Mutating a nanobody against a Ruminococcus Knr4/Smi1-like protein

Target, a Knr4/Smi1-like domain-containing protein from Ruminococcus: MYNMKERIEHIKAVQDNWMQSEFASPATDSQIEAFEKTANVIIPESYKVFLRLSNGAELFGGDCKLYSADMNVKFRINYDFSNGSVPDELLILGFYNSQHICFDKRYDSFIFYEYEDYDDISEECLMFSDFYEVLDYITDIATT

Starting nanobody (VHH), 112 residues: EVQLVESGGGLVQAGGSLRLSCVASGINIRFHQMAWYRQPPGNERDWVATIFWRNTKLADSVKGRFTVSRDNAKNTLYLQMNSLEPEDTATYYCWDRQNKIWGQGTLVTVSS

Predicted starting complex, target first:
Amino acid sequence: MYNMKERIEHIKAVQDNWMQSEFASPATDSQIEAFEKTANVIIPESYKVFLRLSNGAELFGGDCKLYSADMNVKFRINYDFSNGSVPDELLILGFYNSQHICFDKRYDSFIFYEYEDYDDISEECLMFSDFYEVLDYITDIATT
Amino acid sequence: EVQLVESGGGLVQAGGSLRLSCVASGINIRFHQMAWYRQPPGNERDWVATIFWRNTKLADSVKGRFTVSRDNAKNTLYLQMNSLEPEDTATYYCWDRQNKIWGQGTLVTVSS
């Protein structure tokens, strides 16, 4: 089983010249805590593990954007590029193509959310249990 | 264009087994949230099973009797139905959540 650092190194290793990934400086615990207080959000622990290694990222040539704990940037946690169409129950952590990468506070789980899926968040949906799975899924698509 | 085509339905006696198939084109089902639903005669569609990437989930009414799986090389979704009961009689549909596309359905009739 890979830890978060090993996953980041794997992503760096599988890049090609056309689809590169860019990582940021690590966030400190103080930066994460300050963001949570200012933005009035609770960031899931598996995403905080990522933030402590990289405060946001742009993956696979920009197909994926992982948001930062930084109120001074556009692509910060809970930024909604769909102009308010994401339900309040979902904490927005990034995007993959047209889909929001979200944490659903009700189910303590991660989901890819599209604008027109708001009625489909239900017991019938399969969700990811942690951010490690989310990152593995994105990497599997990008390298297939 | 996305197409889903179910097959494998038919008449079976209670206690028997059937395997349904759903062949997909226009998508890679490995990365799609795919589901089986069923519609009993005169009733609404009911959720049966979901498969997404590496995970599966089954409705309580079919747990222990049904299994959902897929063959990525054939781009085909399966529903293995064991210990069939007359209440399992329905038209079974596959569903692609991302494209919101249904297959045409395949009829399963379970006789007592």

The site is rich in acidic and aromatic side chains. The nanobody's CDR1 and CDR2 loops meet a helical surface bearing target Glu133, Asp136, Tyr137, Asp140 and Ile141. CDR2 also covers the target stretch from Glu123 to Phe128, while CDR3 reaches target Asp117 and Asp120. Numbering is sequential along each chain rather than by an antibody scheme.

All structures and binding outcomes here come from computation, not from measurement. Each candidate is compared with the parent sequence, the best design up to that point.

1. Ile51Leu + Trp53Phe makes predicted binding far weaker, and the nanobody cannot be placed reliably. In the parent, CDR2 Trp53 lies against target Phe128, Glu133, Asp136 and Tyr137 and hydrogen-bonds to Asp140, whereas Ile51 only grazes Leu126. Phenylalanine is smaller than tryptophan and lacks its ring NH, which makes position 53 the likelier cause.

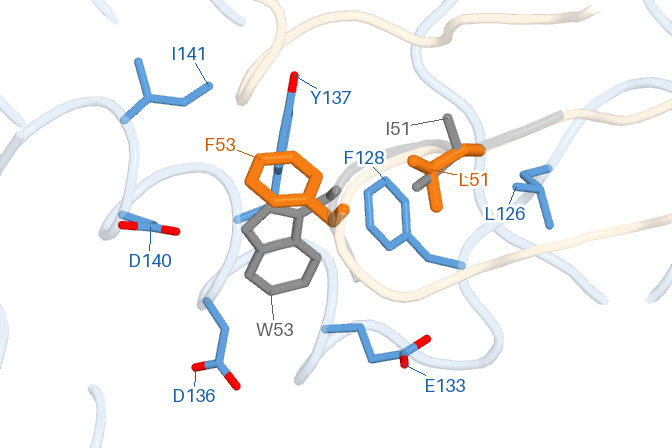
Trp53Phe and Ile51Leu overlaid on the parent's pose near target Phe128, Tyr137 and Asp140, with old side chains gray, new ones orange and target residues blue. Each close-up shows one of several predicted models, with close polar atoms joined by dashes; only those that persist from model to model count as bonds in the text.

2. With Gln98Ala + Lys100Asn in CDR3, the modelled interface deteriorates. Lys100 forms salt bridges with target Asp117 and Asp120, but the shorter, neutral asparagine makes no lasting contact. Binder Arg97 also loses its packing against target Cys125. Position 98 has no stable contact in either form, so the lost charge is the more plausible explanation.

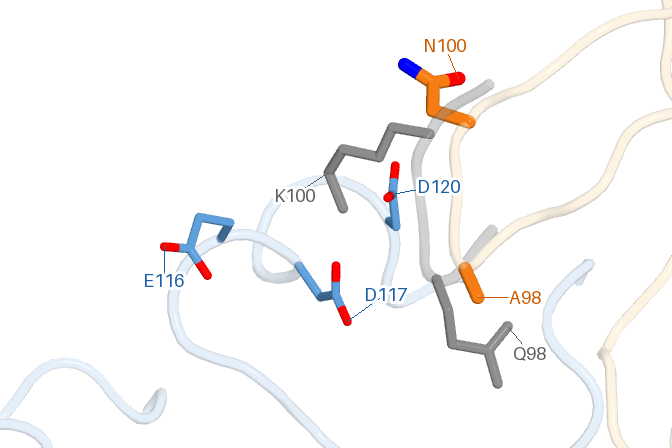
Lys100Asn and Gln98Ala with target Glu116, Asp117 and Asp120.

3. Predicted binding is much weaker for Arg30Leu + Phe31Met + Asn55Asp. In CDR1, Leu30 gives up the salt bridge to target Asp140. Phe31 packs against target Tyr137, Asp140, Ile141 and Thr144 and makes a backbone hydrogen bond to Tyr137; the flexible Met31 retains only Ile141. In CDR2, Asp55 still touches target Leu126 but brings a negative charge close to Glu133. All three changes could contribute.

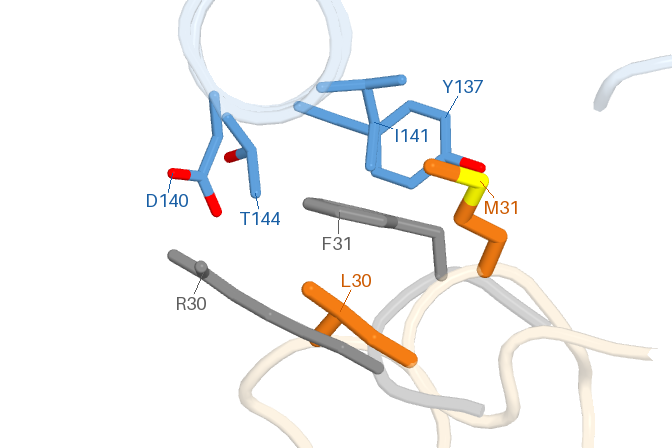
Phe31Met and Arg30Leu with target Tyr137, Asp140, Ile141 and Thr144.

4. Phe31Trp + Phe52Leu + Asn99Ser improves the modelled interface and becomes the parent sequence. Trp31 keeps the contacts of Phe31 with a larger ring system. CDR2 Leu52 remains against target Phe128 and Tyr137 but exchanges Leu126 for Met127, while position 99 stays out of steady contact. Binder Gln33 gains a hydrogen bond to the target Cys125 backbone, and binder Asn55 gains one to Glu133, although Arg30 loses its salt bridge and Arg97 leaves Cys125. The interface appears to resettle, with no single mutation clearly responsible.

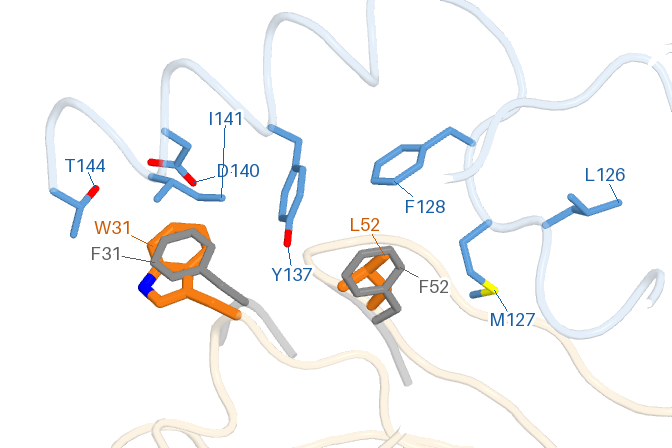
Phe31Trp and Phe52Leu with target Met127, Phe128, Tyr137 and Ile141.

5. Thr50Asn + Lys57Arg leaves predicted binding essentially unchanged, and the parent is kept. Like threonine, CDR2 Asn50 hydrogen-bonds to the target Glu124 backbone and rests on Met127. Arg57 preserves the lysine's contacts with the target Leu126 backbone and Met127. It replaces a backbone hydrogen bond to Glu123 with a salt bridge and adds packing on Glu123 and Glu124. The new side chains seem to do equivalent work.

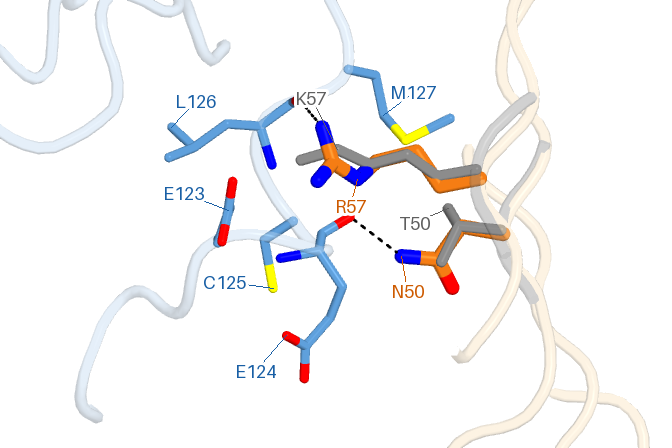
Lys57Arg and Thr50Asn with target Glu123 through Met127.

6. After Trp31Arg + Lys57Pro, the modelled interface deteriorates sharply and no dependable pose emerges. Arginine is probably a poor substitute for the broad aromatic surface against target Tyr137 and Ile141, even with Asp140 nearby. Proline cannot donate the hydrogen bonds that Lys57 makes to the target backbone at Glu123 and Leu126, and it may distort CDR2.

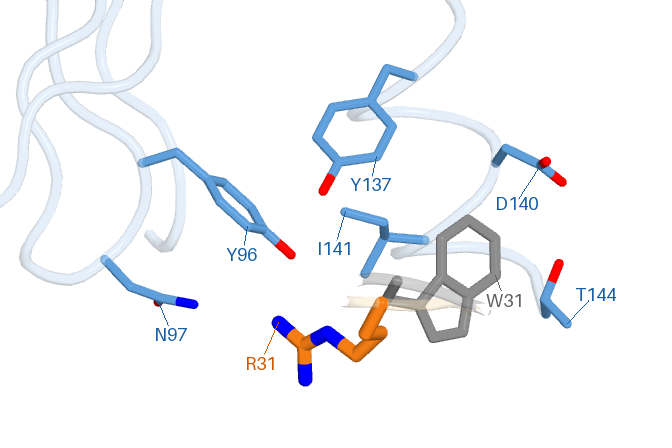
Trp31Arg overlaid on the parent's pose near target Tyr137, Asp140, Ile141 and Thr144.

7. Arg30Ser + Trp53Val gives far weaker predicted binding, with an uncertain binding orientation. Arg30 only brushes target Thr144 in this parent, so it has little direct contact to lose. Valine at 53, however, can neither span the surface from target Phe128 to Tyr137 nor hydrogen-bond to Asp140. Together with candidate 1, this points to the tryptophan as an anchor.

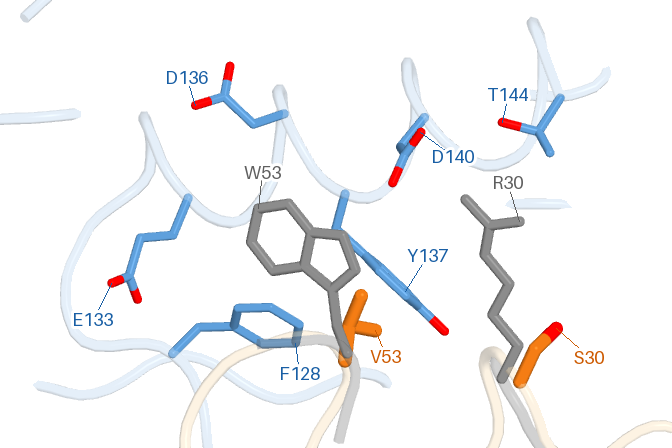
Trp53Val and Arg30Ser overlaid on the parent's pose near target Phe128, Tyr137, Asp140 and Thr144.

8. Thr56Arg + Arg97Tyr weakens predicted binding. CDR3 Arg97 packs against target Ile111, hydrogen-bonds to the Phe112 backbone and forms a salt bridge with Asp117. Tyr97 replaces all of this with packing on Cys125, and added contact between binder Lys57 and target Glu124 does not compensate. Position 56 only skims target Met127 in either form, so the loss probably arises at 97.

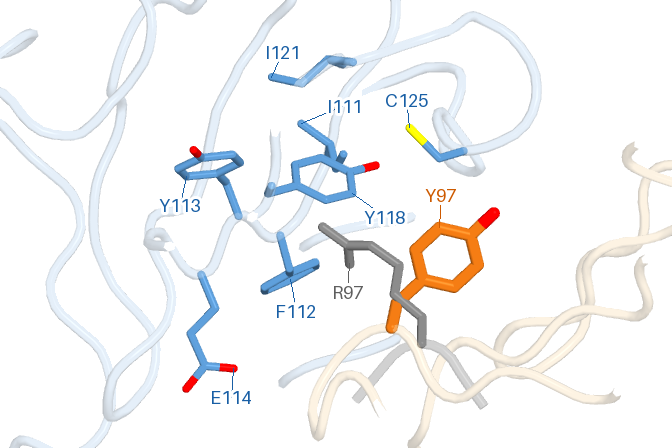
Arg97Tyr with target Ile111, Phe112, Tyr113 and Cys125.

9. The modelled interface deteriorates greatly with Gln33Gly + Leu52Arg, and the complex has no trustworthy pose. Glycine removes the CDR1 side chain that packs on target Met127 and hydrogen-bonds to the Cys125 backbone. Arginine brings a charge to the position where Leu52 meets target Met127, Phe128 and Tyr137. Burying a charge among such residues is usually costly, but either mutation might be responsible.

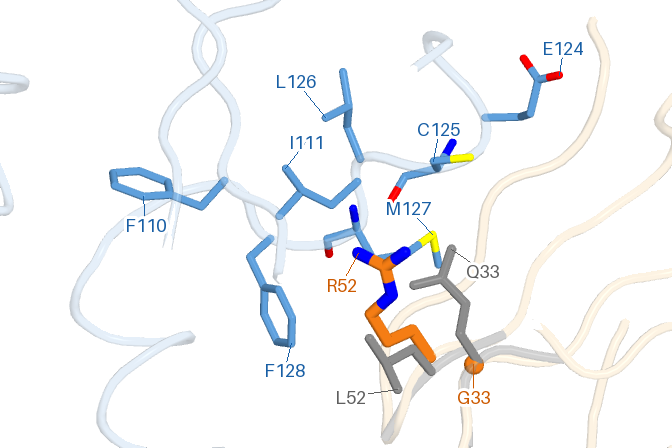
Leu52Arg and Gln33Gly overlaid on the parent's pose near target Cys125, Met127 and Phe128.

10. For Thr56Trp + Lys57Gln, predicted binding is weaker. Gln57 makes only glancing contacts in place of the lysine's hydrogen bonds to the target Glu123 and Leu126 backbone, and the bulky Trp56 hardly reaches Leu126. Binder Trp31 also loses its hold on target Tyr137, and Gln33 its bond to Cys125. Since arginine is tolerated in candidate 5, a long, positive side chain at 57 may help seat the whole nanobody.

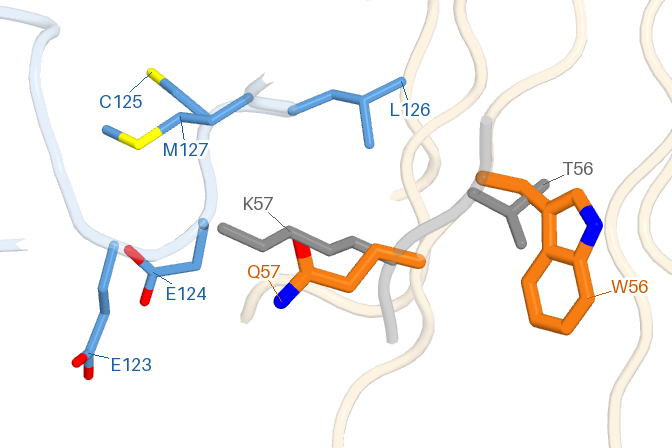
Lys57Gln and Thr56Trp with target Glu123 through Met127.

11. Asn28Pro + Met34Leu strengthens predicted binding, and both mutations are carried forward. Neither CDR1 position contacts the target steadily, before or after. Nearby, however, Arg30 regains its salt bridge to target Asp140 and packs on Thr144, and Trp31 adds a hydrogen bond to Asp140, while binder Trp53 loses contact with Phe128. The effect is presumably indirect: proline restricts the backbone, and leucine may alter the packing beneath the loop.

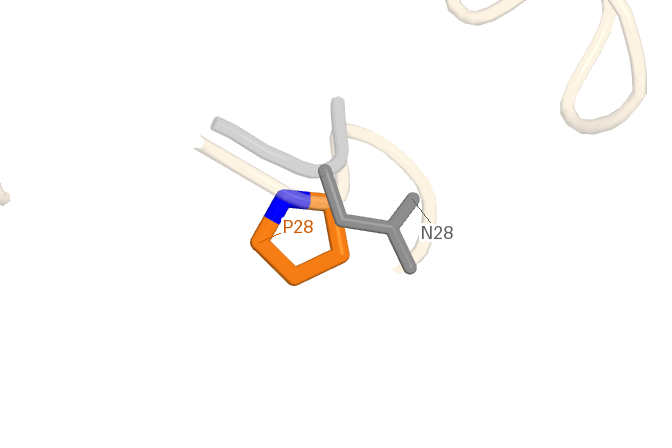
Asn28Pro, with no target residue close enough to be drawn.

12. Asn55Ile + Arg97Lys makes the modelled interface deteriorate severely. Ile55 packs against target Met127, Phe128 and Glu133 but cannot reproduce the asparagine's hydrogen bonds to Glu133 and the Met127 backbone. Lys97 keeps the bond to the target Phe112 backbone yet loses Ile111 and the Asp117 salt bridge, suggesting that charge alone does not replace arginine. Binder Trp53 regains target Phe128, but the CDR1 contacts gained in candidate 11 disappear.

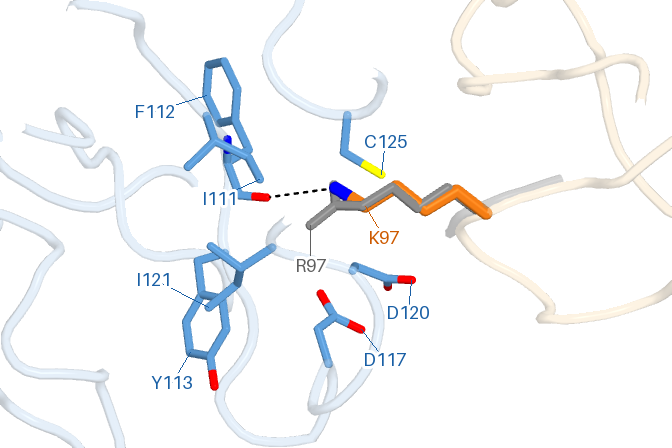
Arg97Lys with target Ile111, Phe112 and Asp117.

13. With Ile29Val + His32Asp, predicted binding is stronger, and this candidate becomes the parent sequence. Neither the old nor the new side chains touch the target consistently, so contacts do not explain the gain. Both positions lie beside Arg30 and Trp31 and might influence the shape of CDR1.

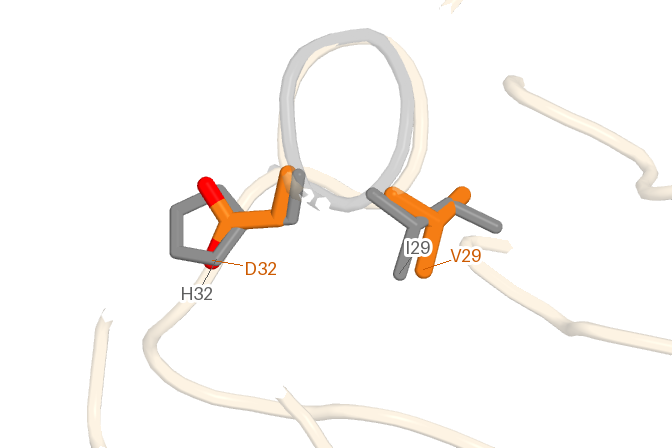
Ile29Val and His32Asp, with no target residue close enough to be drawn.

14. Ile51Val + Trp53Ser weakens predicted binding drastically and leaves the nanobody's position unresolved. Ile51 makes only marginal contact with target Met127, whereas Trp53 covers Asp136, Tyr137 and Asp140 and hydrogen-bonds to Asp140. Serine can donate a hydrogen bond but has little reach or packing surface, so this result again implicates the missing tryptophan.

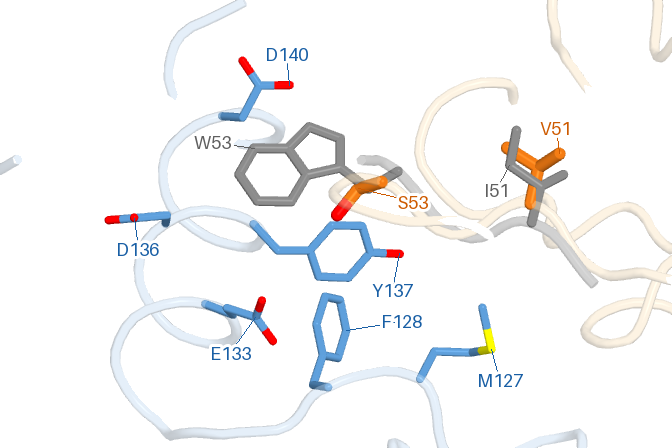
Trp53Ser and Ile51Val overlaid on the parent's pose near target Asp136, Tyr137 and Asp140.

15. Under Thr50His + Ile51Leu + Arg97Tyr, the modelled interface deteriorates steeply and no credible pose remains. Histidine may be too bulky where Thr50 meets the target Glu124 backbone and Met127. Tyrosine removes the charge that pairs with target Asp117, as in candidate 8. Ile51Leu also appears in candidate 1, so an effect on CDR2 structure cannot be excluded.

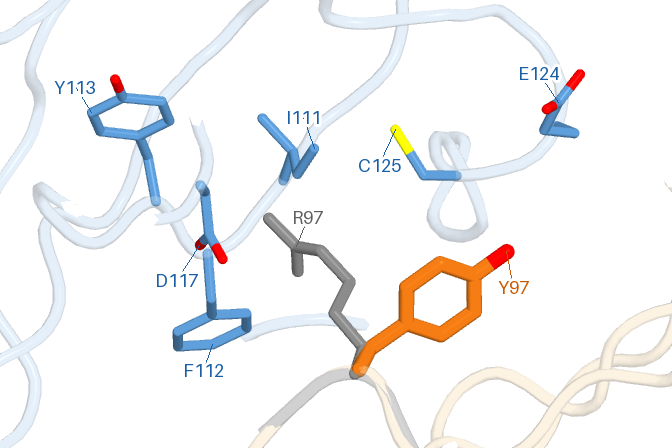
Arg97Tyr overlaid on the parent's pose near target Ile111, Phe112 and Asp117.

The best design overall is candidate 13, which carries Asn28Pro + Ile29Val + Phe31Trp + His32Asp + Met34Leu + Phe52Leu + Asn99Ser. Its predicted binding is far stronger than that of the starting nanobody, and its interface is modelled with confidence.

Final sequence: EVQLVESGGGLVQAGGSLRLSCVASGIPVRWDQLAWYRQPPGNERDWVATILWRNTKLADSVKGRFTVSRDNAKNTLYLQMNSLEPEDTATYYCWDRQSKIWGQGTLVTVSS

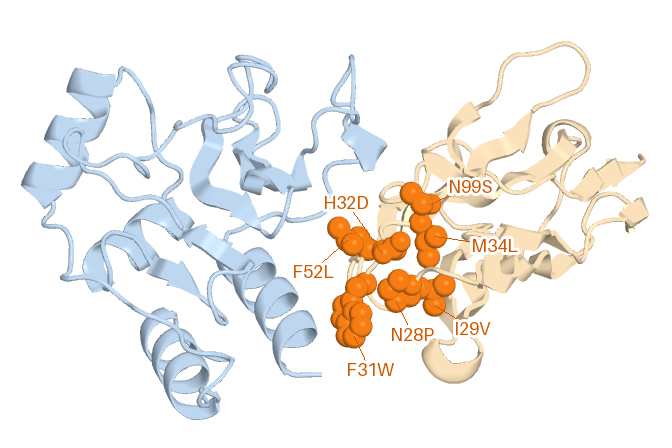
The final complex, with the target pale blue, the binder pale orange and side chains that differ from the start as orange spheres.

Because mutations are always combined, the preferences at individual positions are inferences. The predictions favor large aromatic side chains at binder positions 31 and 53, with tryptophans packing on target Tyr137 and hydrogen-bonding to Asp140. They also favor hydrophobic Leu52 against target Met127, Phe128 and Tyr137.

Around this core, the predictions favor hydrogen-bonding side chains along the exposed target backbone: Gln33 at Cys125, threonine or asparagine at 50 facing Glu124, Asn55 at Met127, and lysine or arginine at 57 facing Leu126. Positive charges suit the target's acidic residues, with binder Arg30 meeting Asp140 and Arg97 and Lys100 meeting Asp117. CDR1 positions outside the contact surface are also worth varying.

The changes to avoid, on these predictions, are shrinking Trp53, replacing the aromatic ring at 31, putting a charge at 52, making 55 acidic or nonpolar, substituting Arg97, and removing the positive charge at 57 or 100.